# Design review: a nanobody against a pseudomurein-binding repeat protein

An arginine on one of the target's helices stood out at this site, since the starting nanobody met it with a side-chain hydrogen bond, a backbone hydrogen bond and an aromatic ring. The target was a pseudomurein-binding repeat protein from Methanobacteriaceae, and the binder was a 123-residue VHH. All structures and binding outcomes here were computed, not measured.

Target sequence: MTYLTLDEYREMVNEIIEIRNTTGEMPEYAQICNITIPRENYCNMIERVNKFILEMGRSPRSIEIG

Starting binder: QLQLVESGGGLVQAGGSLRLSCTASGFTLEQGWFRQGPGKEREFVASISVLTGSTYYADSVKGRFTISRDNAKNTLYLQMNSLKSEDTAVYYCAAISNNPLIYGSGNPSGLYWGKGTRVTVSS

This is the structural model for those sequences.
């Protein structure tokens, strides 16, 4: 199984936001740590992390890709 | 620090409607509403993803409450219809930020709360 650390996850999300702000659209892929993550997968990751934070009041330590 | 300012609370009769607003001082990834009734624990009401627009609702409010966002104003709304006495609570705006200055300043989750706005539903 492949995971991102919290810091890697945050870097991925910042890049997605920058691309969306520049182009007006979410990128089809995110690039992090030599991994290419399709939009469906990184959107699922973001949704899962946000739900975790809202429920637990803290960030996860790592995030499964997928 | 990310600031969240709620408004729109008040006294309303059962069956009535109310619209809550929450303005954020900076960029957010997710925003939502929680509420805390007298003598109860805080409970989730609704949330919306800033990036995708996906919405989520607690079962107790589905079909009656609608969450929405005005991206230009950076403002979150909660339209509450068909209000019931059990909706009486302090409503809190919540937001998640991915700004490194925010979660590097002693808030590692990036989760922020407003001070709350009171909604009282009379019968």
């Amino acid at each position: 199984m492949t995971y991102l650390t919290l810091d890697e996850y945050r870097e991925m999300v910042n890049e997605i936001i920058e691309i969306r702000n520049t182009t007006g659209e979410m990128p089809e892929y995110a690039q992090i740590c030599n991994i290419t993550i399709p939009r469906e997968n990184y959107c699922n990751m973001i949704e899962r992390v946000n739900k975790f934070i809202l429920e637990m009041g803290r960030s996860p330590r790592s995030i499964e890709i997928g | 620090q990310l600031q969240l300012v709620e408004s729109g609370g008040g006294l309303v009769q059962a069956g009535g409607s109310l619209r809550l607003s929450c303005t954020a001082s900076g960029f957010t990834l997710e925003q939502g509403w929680f509420r805390q009734g007298p003598g109860k624990e805080r409970e989730f009401v609704a949330s919306i993803s800033v990036l995708t627009g996906s919405t989520y609702y607690a079962d107790s409010v589905k079909g009656r409450f609608t969450i929405s966002r005005d991206n230009a104003k950076n403002t979150l709304y909660l339209q509450m219809n068909s209000l019931k006495s059990e909706d009486t609570a302090v409503y809190y705006c919540a937001a998640i930020s991915n700004n490194p200055l925010i979660y590097g300043s002693g808030n590692p989750s990036g989760l922020y709360w407003g001070k709350g706005t009171r909604v009282t539903v009379s019968s």

Numbering runs sequentially along each chain and follows no antibody scheme. The arginine was target R10, and the site also included hydrophobic patches at V13 and I17 and at I53 and L54, along with the charged R20 and E47. Each trial changed the best binder so far, called the parent.

## Trial 1: L51E + N98E

L51E + N98E was predicted to bind far worse than the parent and was dropped. Binder L51 had packed against target R20 and M26, while binder N98 had touched target V13 and hydrogen-bonded to N14 and the R10 backbone. No reliable pose emerged. Glutamate is not hydrophobic like leucine and cannot donate hydrogen bonds like asparagine, so either change could have been responsible.

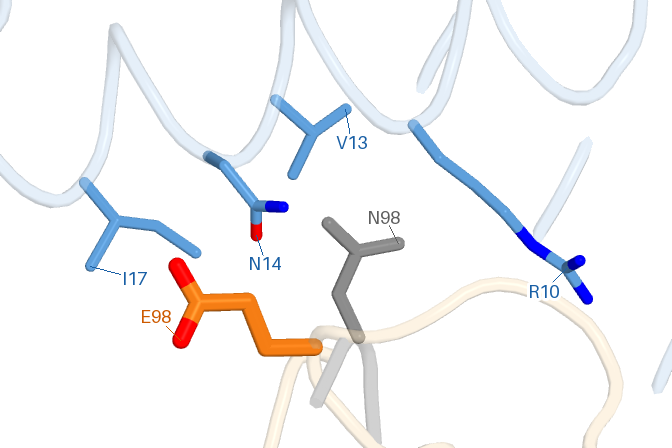
N98E laid onto the parent's pose, with the old side chain gray, the new one orange and target R10, V13, N14 and I17 blue. These views use one predicted model apiece and draw its polar contacts as dashes; some don't hold up in repeat predictions, and the text doesn't count them.

## Trial 2: Y103W + L111Y

Calculations indicated that Y103W + L111Y strongly disfavored complex formation, so the parent stayed. Binder Y103 had rested on target R10, and binder L111 on target I53. The larger rings may have crowded these spots, though the variant could not be placed with confidence.

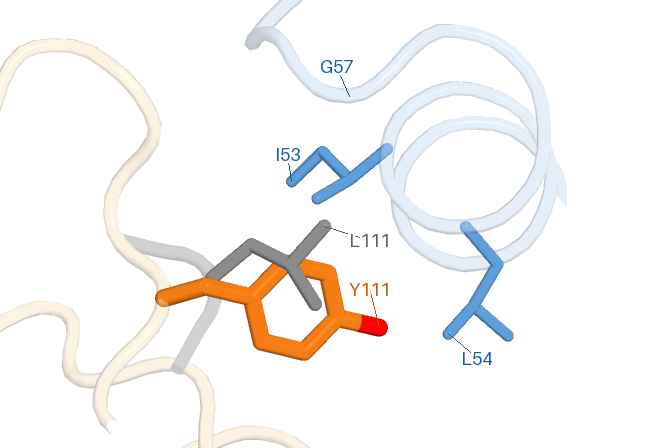
L111Y beside target I53, L54 and G57.

## Trial 3: T52H + Y56T

In predicted binding, T52H + Y56T was a step backward and was set aside. Binder T52 had grazed target C43, and binder Y56 had packed against and hydrogen-bonded to target E47. The new pose was uncertain, but threonine may have been too short to reach the carboxylate.

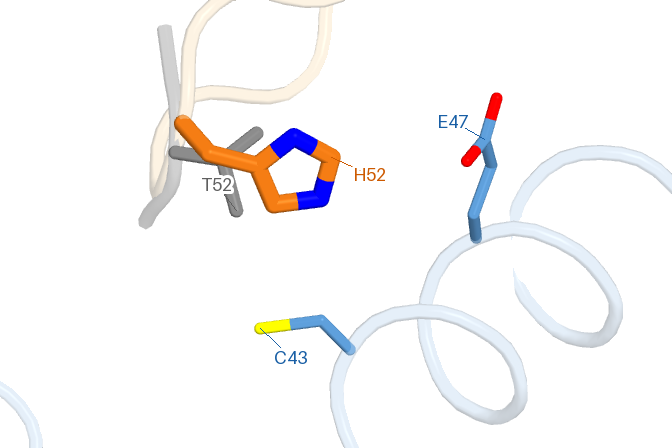
T52H with target C43 and E47.

## Trial 4: Y56K + I96Y

The computed verdict on Y56K + I96Y was unfavorable, and neither change was kept. Binder Y56 had bonded to target E47, and binder I96 had nestled against target N50, I53 and L54. Lysine could in principle pair with E47, whereas tyrosine may have overfilled the isoleucine's space. There was no dependable pose to test either idea.

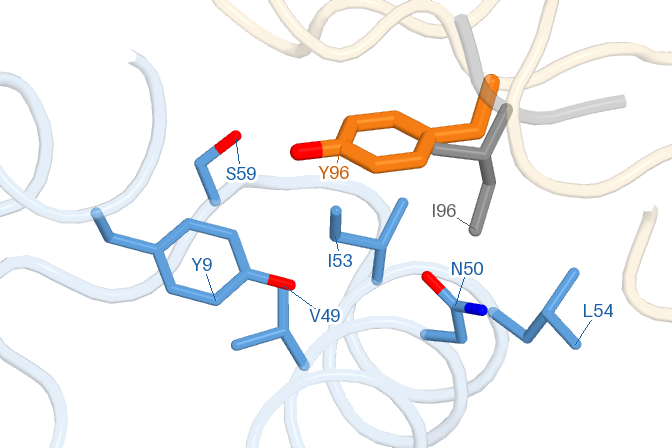
I96Y among target residues including N50, I53 and L54.

## Trial 5: G104N + P108R

G104N + P108R appeared beneficial to modelled binding and became the parent. Binder position 104 made no steady contact before or after. Binder R108 kept the proline's backbone hydrogen bonds to target R10 and S59. These contacts did not explain the gain, which may have come from altered loop flexibility.

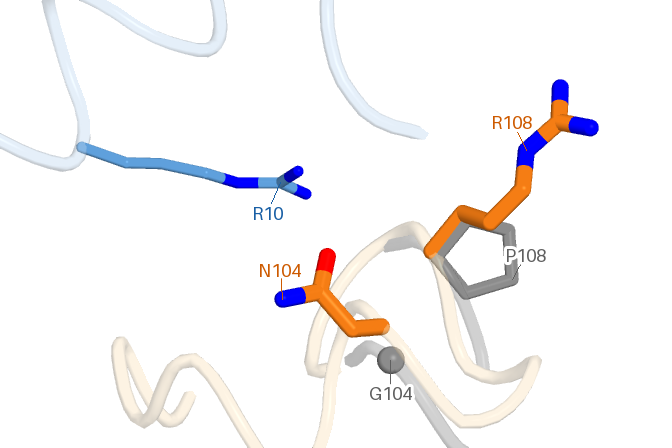
P108R and G104N with target R10.

## Trial 6: L29Y + S109R

L29Y + S109R was predicted to hinder binding severely and was discarded. Binder L29 had covered target V13 and I17, and binder S109 had lain against target R58. No convincing pose remained. Tyrosine may have been too bulky for the aliphatic patch, or the new arginine may have repelled R58.

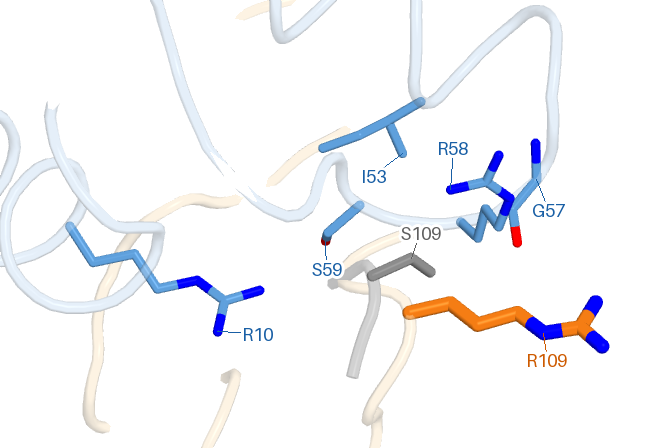
S109R with target R10, I53, G57, R58 and S59.

## Trial 7: F27L + S109T

The modelled interface of F27L + S109T was worse than that of the parent, which was retained. Binder L27 lost the phenylalanine's contact with target I17, plausibly through shorter reach. Binder T109 kept target R58 and added I53, but binder N98 lost its bond to the target R10 backbone. The added packing apparently did not offset these losses.

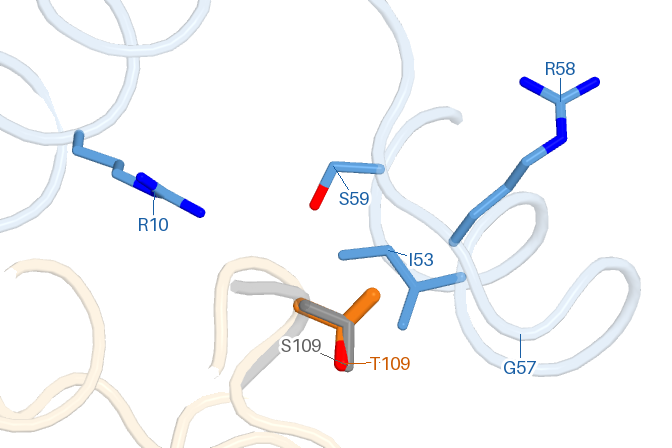
S109T near target R10, I53, G57, R58 and S59.

## Trial 8: S105P + R108P

By calculation, S105P + R108P heavily disfavored the complex and was rejected. Binder S105 had no steady contact, while the binder R108 backbone had bonded to target R10 and S59. The variant had no trustworthy pose. Since P108 had made those bonds in the starting design, a loop distorted by P105 was a plausible but untested cause.

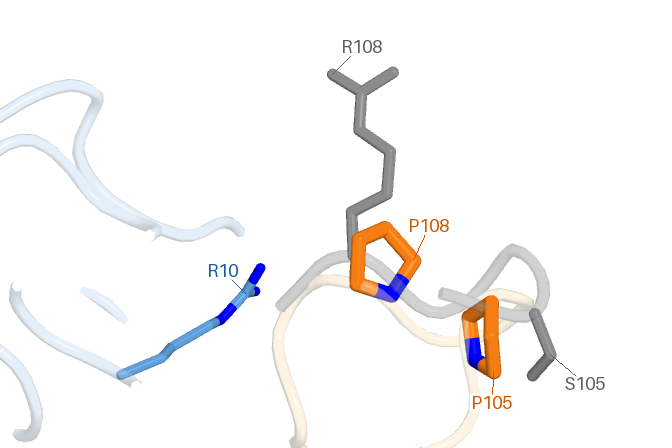
R108P and S105P with target R10.

## Trial 9: V50E + S109G

V50E + S109G was a large step backward in expected binding and went no further. Binder V50 had only brushed target R20, and binder S109 had leaned on target R58. With the pose unresolved, nothing supported a new salt bridge to R20, and glycine may have loosened the loop.

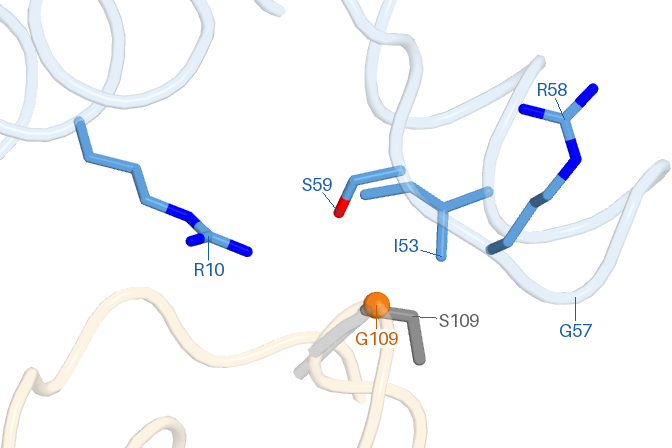
S109G alongside target R10, I53, G57, R58 and S59.

## Trial 10: L51D + Y103D

For L51D + Y103D, the prediction was strongly unfavorable, and the parent stood. Binder L51 had contacted target R20 and M26, and binder Y103 target R10. Offering acids to both arginines gave no reliable pose, suggesting that packing mattered more than opposite charge at one or both positions.

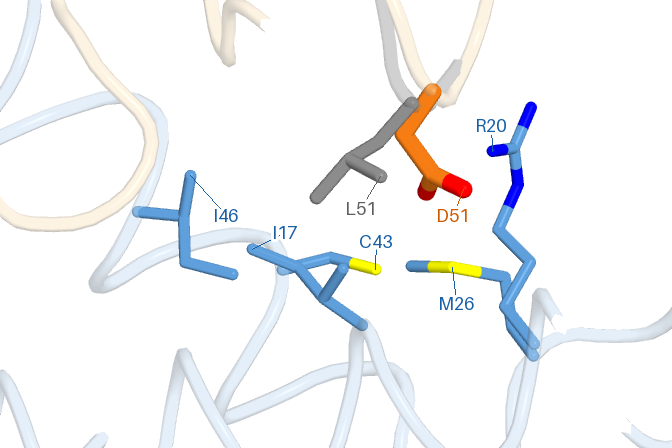
L51D laid onto the parent's pose, with target I17, R20, M26, C43 and I46.

## Trial 11: N98W + Y103Q

N98W + Y103Q appeared detrimental to computed binding and was not adopted. Binder W98 packed against target Y9, R10 and V13 but gave up the asparagine's hydrogen bonds to N14 and the R10 backbone. Binder Q103 lost the tyrosine's contact with target R10. New backbone bonds, from binder V50 to target R20 and binder S109 to target S59, seemingly did not compensate.

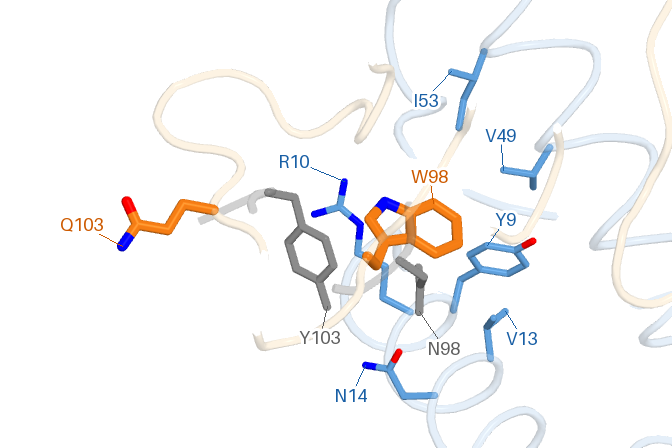
N98W and Y103Q with target residues including Y9, R10, V13 and N14.

## Trial 12: S109F + L111I

In the model, S109F + L111I greatly hindered binding and was dropped. Binder S109 had sat against target R58, and binder L111 against target I53. The variant could not be positioned reliably. Phenylalanine may have been too large beside the target loop, and isoleucine's branch near the backbone may have fitted poorly.

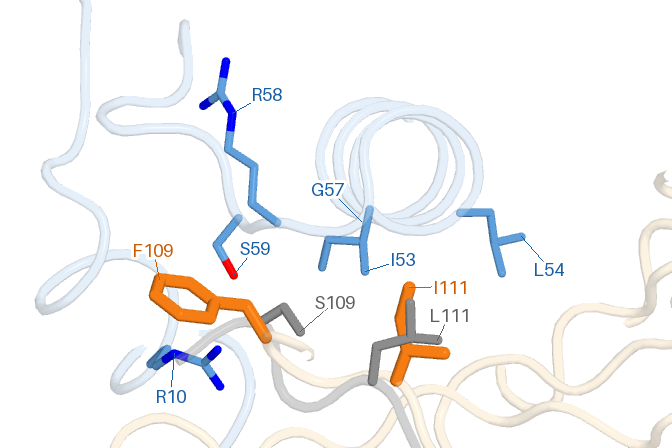
S109F and L111I with target residues including I53, L54 and R58.

## Trial 13: F27P + Y103R

F27P + Y103R gave a far worse predicted interface, leaving the parent in place. Binder position 27 lost target I17 and position 103 lost target R10, although binder S109 gained a backbone bond to target S59. Removing both aromatic contacts probably hurt, and the new arginine may also have been repelled by R10.

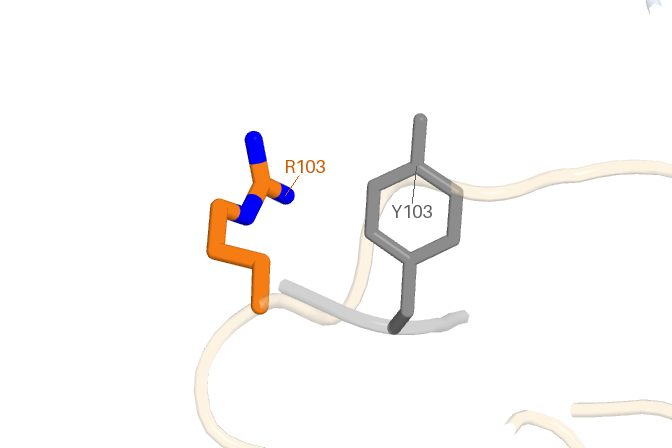
Y103R with the old binder laid onto the new pose and no target residue near enough to draw.

## Trial 14: I96V + L111I

Calculations indicated that I96V + L111I strongly disfavored association, and it was discarded. Binder V96 kept target I53 and L54 but lost N50. Binder I111 kept target I53 and, like binder E30, picked up L54. Elsewhere, binder R108 lost its backbone bonds to target R10 and S59, and binder S109 came off target R58. Two conservative changes thus seemed enough to unseat the neighboring loop.

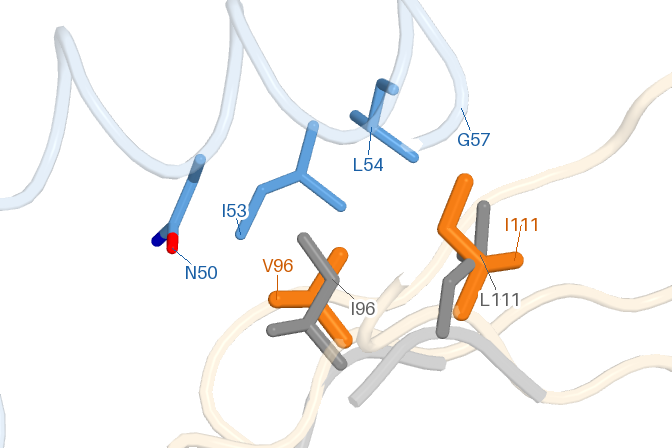
I96V and L111I with target N50, I53, L54 and G57.

## Trial 15: L51V + Y103W

L51V + Y103W was a major setback in predicted binding and was not kept. Binder L51 had spanned target R20 and M26, and binder Y103 had met target R10. As in the earlier trial containing W103, no secure pose emerged. That cast suspicion on tryptophan, though valine's shorter reach could also have mattered.

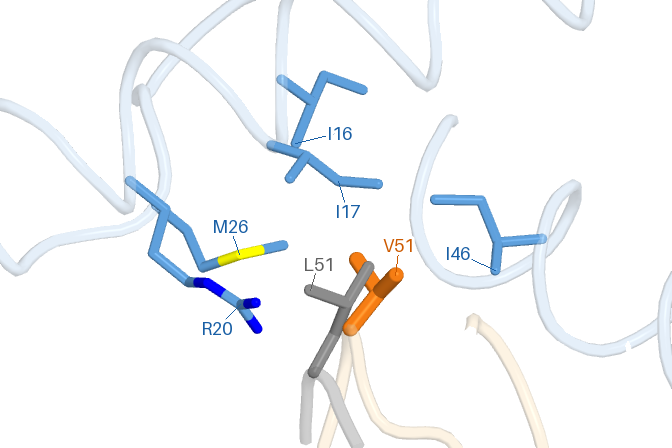
L51V with target I16, I17, R20, M26 and I46.

## Trial 16: S49N + N107S

The modelled verdict on S49N + N107S was favorable, making it the parent. Binder N49 lightly touched target I46, E47 and N50, where serine had made no steady contact, and position 107 stayed off the target. Binder E30 gained packing with target L54, binder T52 settled against target C43, and binder S54 hydrogen-bonded to target E47. The benefit may have come from a closer overall fit.

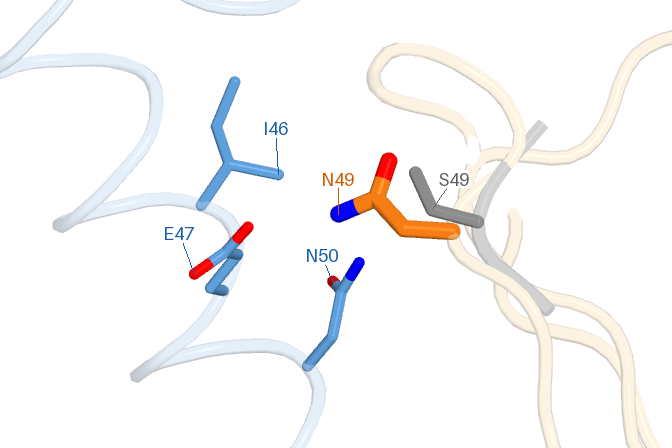
S49N with target I46, E47 and N50.

## Trial 17: T28V + Y56H

T28V + Y56H appeared beneficial to predicted binding and was carried forward. Binder position 28 had no steady contact in either form. Binder Y56 had by now only skimmed target E47, whereas H56 hydrogen-bonded to it, and binder N49 gained a bond and packing there too. The compact histidine may have let donors gather around the carboxylate, though its effect was not isolated.

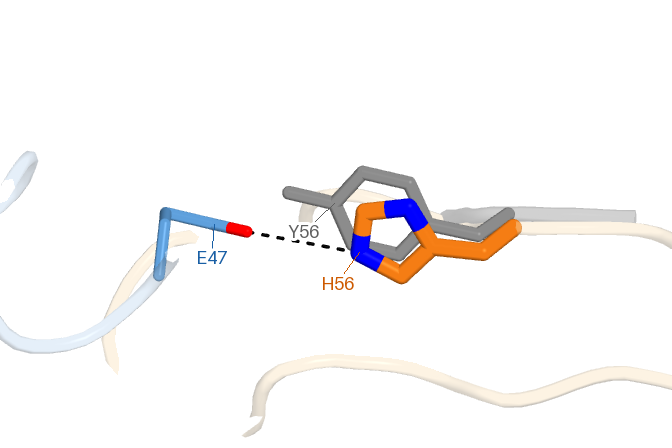
Y56H with target E47.

## Trial 18: S54D + L111V

S54D + L111V was computed to hinder binding severely and was rejected. Binder S54 had hydrogen-bonded to target E47, and binder L111 had packed against target I53. The pose was uncertain, but aspartate would be expected to repel E47, and valine may have fallen short of I53.

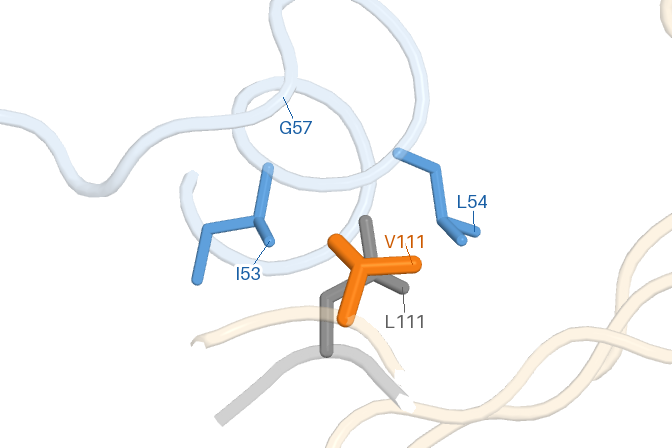
L111V beside target I53, L54 and G57.

## The resulting design

The best design came from trial 17 and carried T28V + S49N + Y56H + G104N + N107S + P108R. It was predicted to bind far better than the starting design, with a confidently modelled interface.

Final binder: QLQLVESGGGLVQAGGSLRLSCTASGFVLEQGWFRQGPGKEREFVASINVLTGSTHYADSVKGRFTISRDNAKNTLYLQMNSLKSEDTAVYYCAAISNNPLIYNSGSRSGLYWGKGTRVTVSS

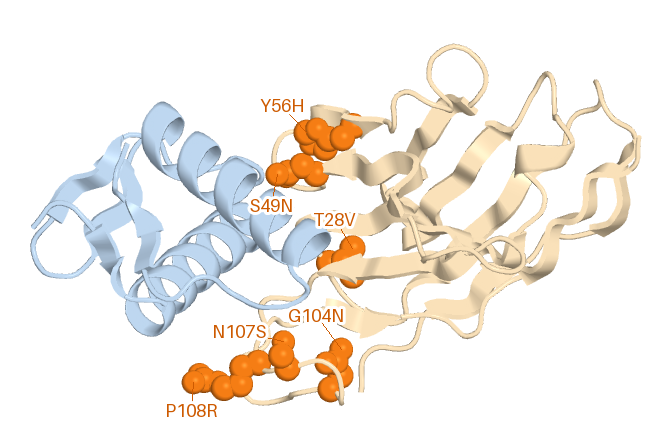
The whole final complex, with the target pale blue, the binder pale orange and side chains that differ from the start as orange spheres.

## What this target wants from a binder

The predictions favored closely fitted hydrophobic side chains: binder F27 and L29 on the target's V13 and I17 patch, binder L51 on target R20 and M26, and binder F34, I96 and L111 on the target's I53 and L54 patch. Around target E47 they favored compact hydrogen-bond donors, supplied by binder N49, T52, S54 and H56.

Further hydrogen bonds joined binder E30 to target N50, binder N98 to target R10 and N14, and the binder R108 backbone to target R10. R108 also put like charge near R10, so its charge should not be assumed helpful. A small serine at binder 109 suited target R58. Binder Y103 was not among the final contacts, yet every variant replacing it fared worse.

Because changes came in pairs, single-position preferences remained inferences. The predictions argued against trading packing residues for acids near the target's arginines, placing an acid beside target E47, removing the binder's N98 amide, and resizing or reshaping binder I96, S109 or L111, even conservatively.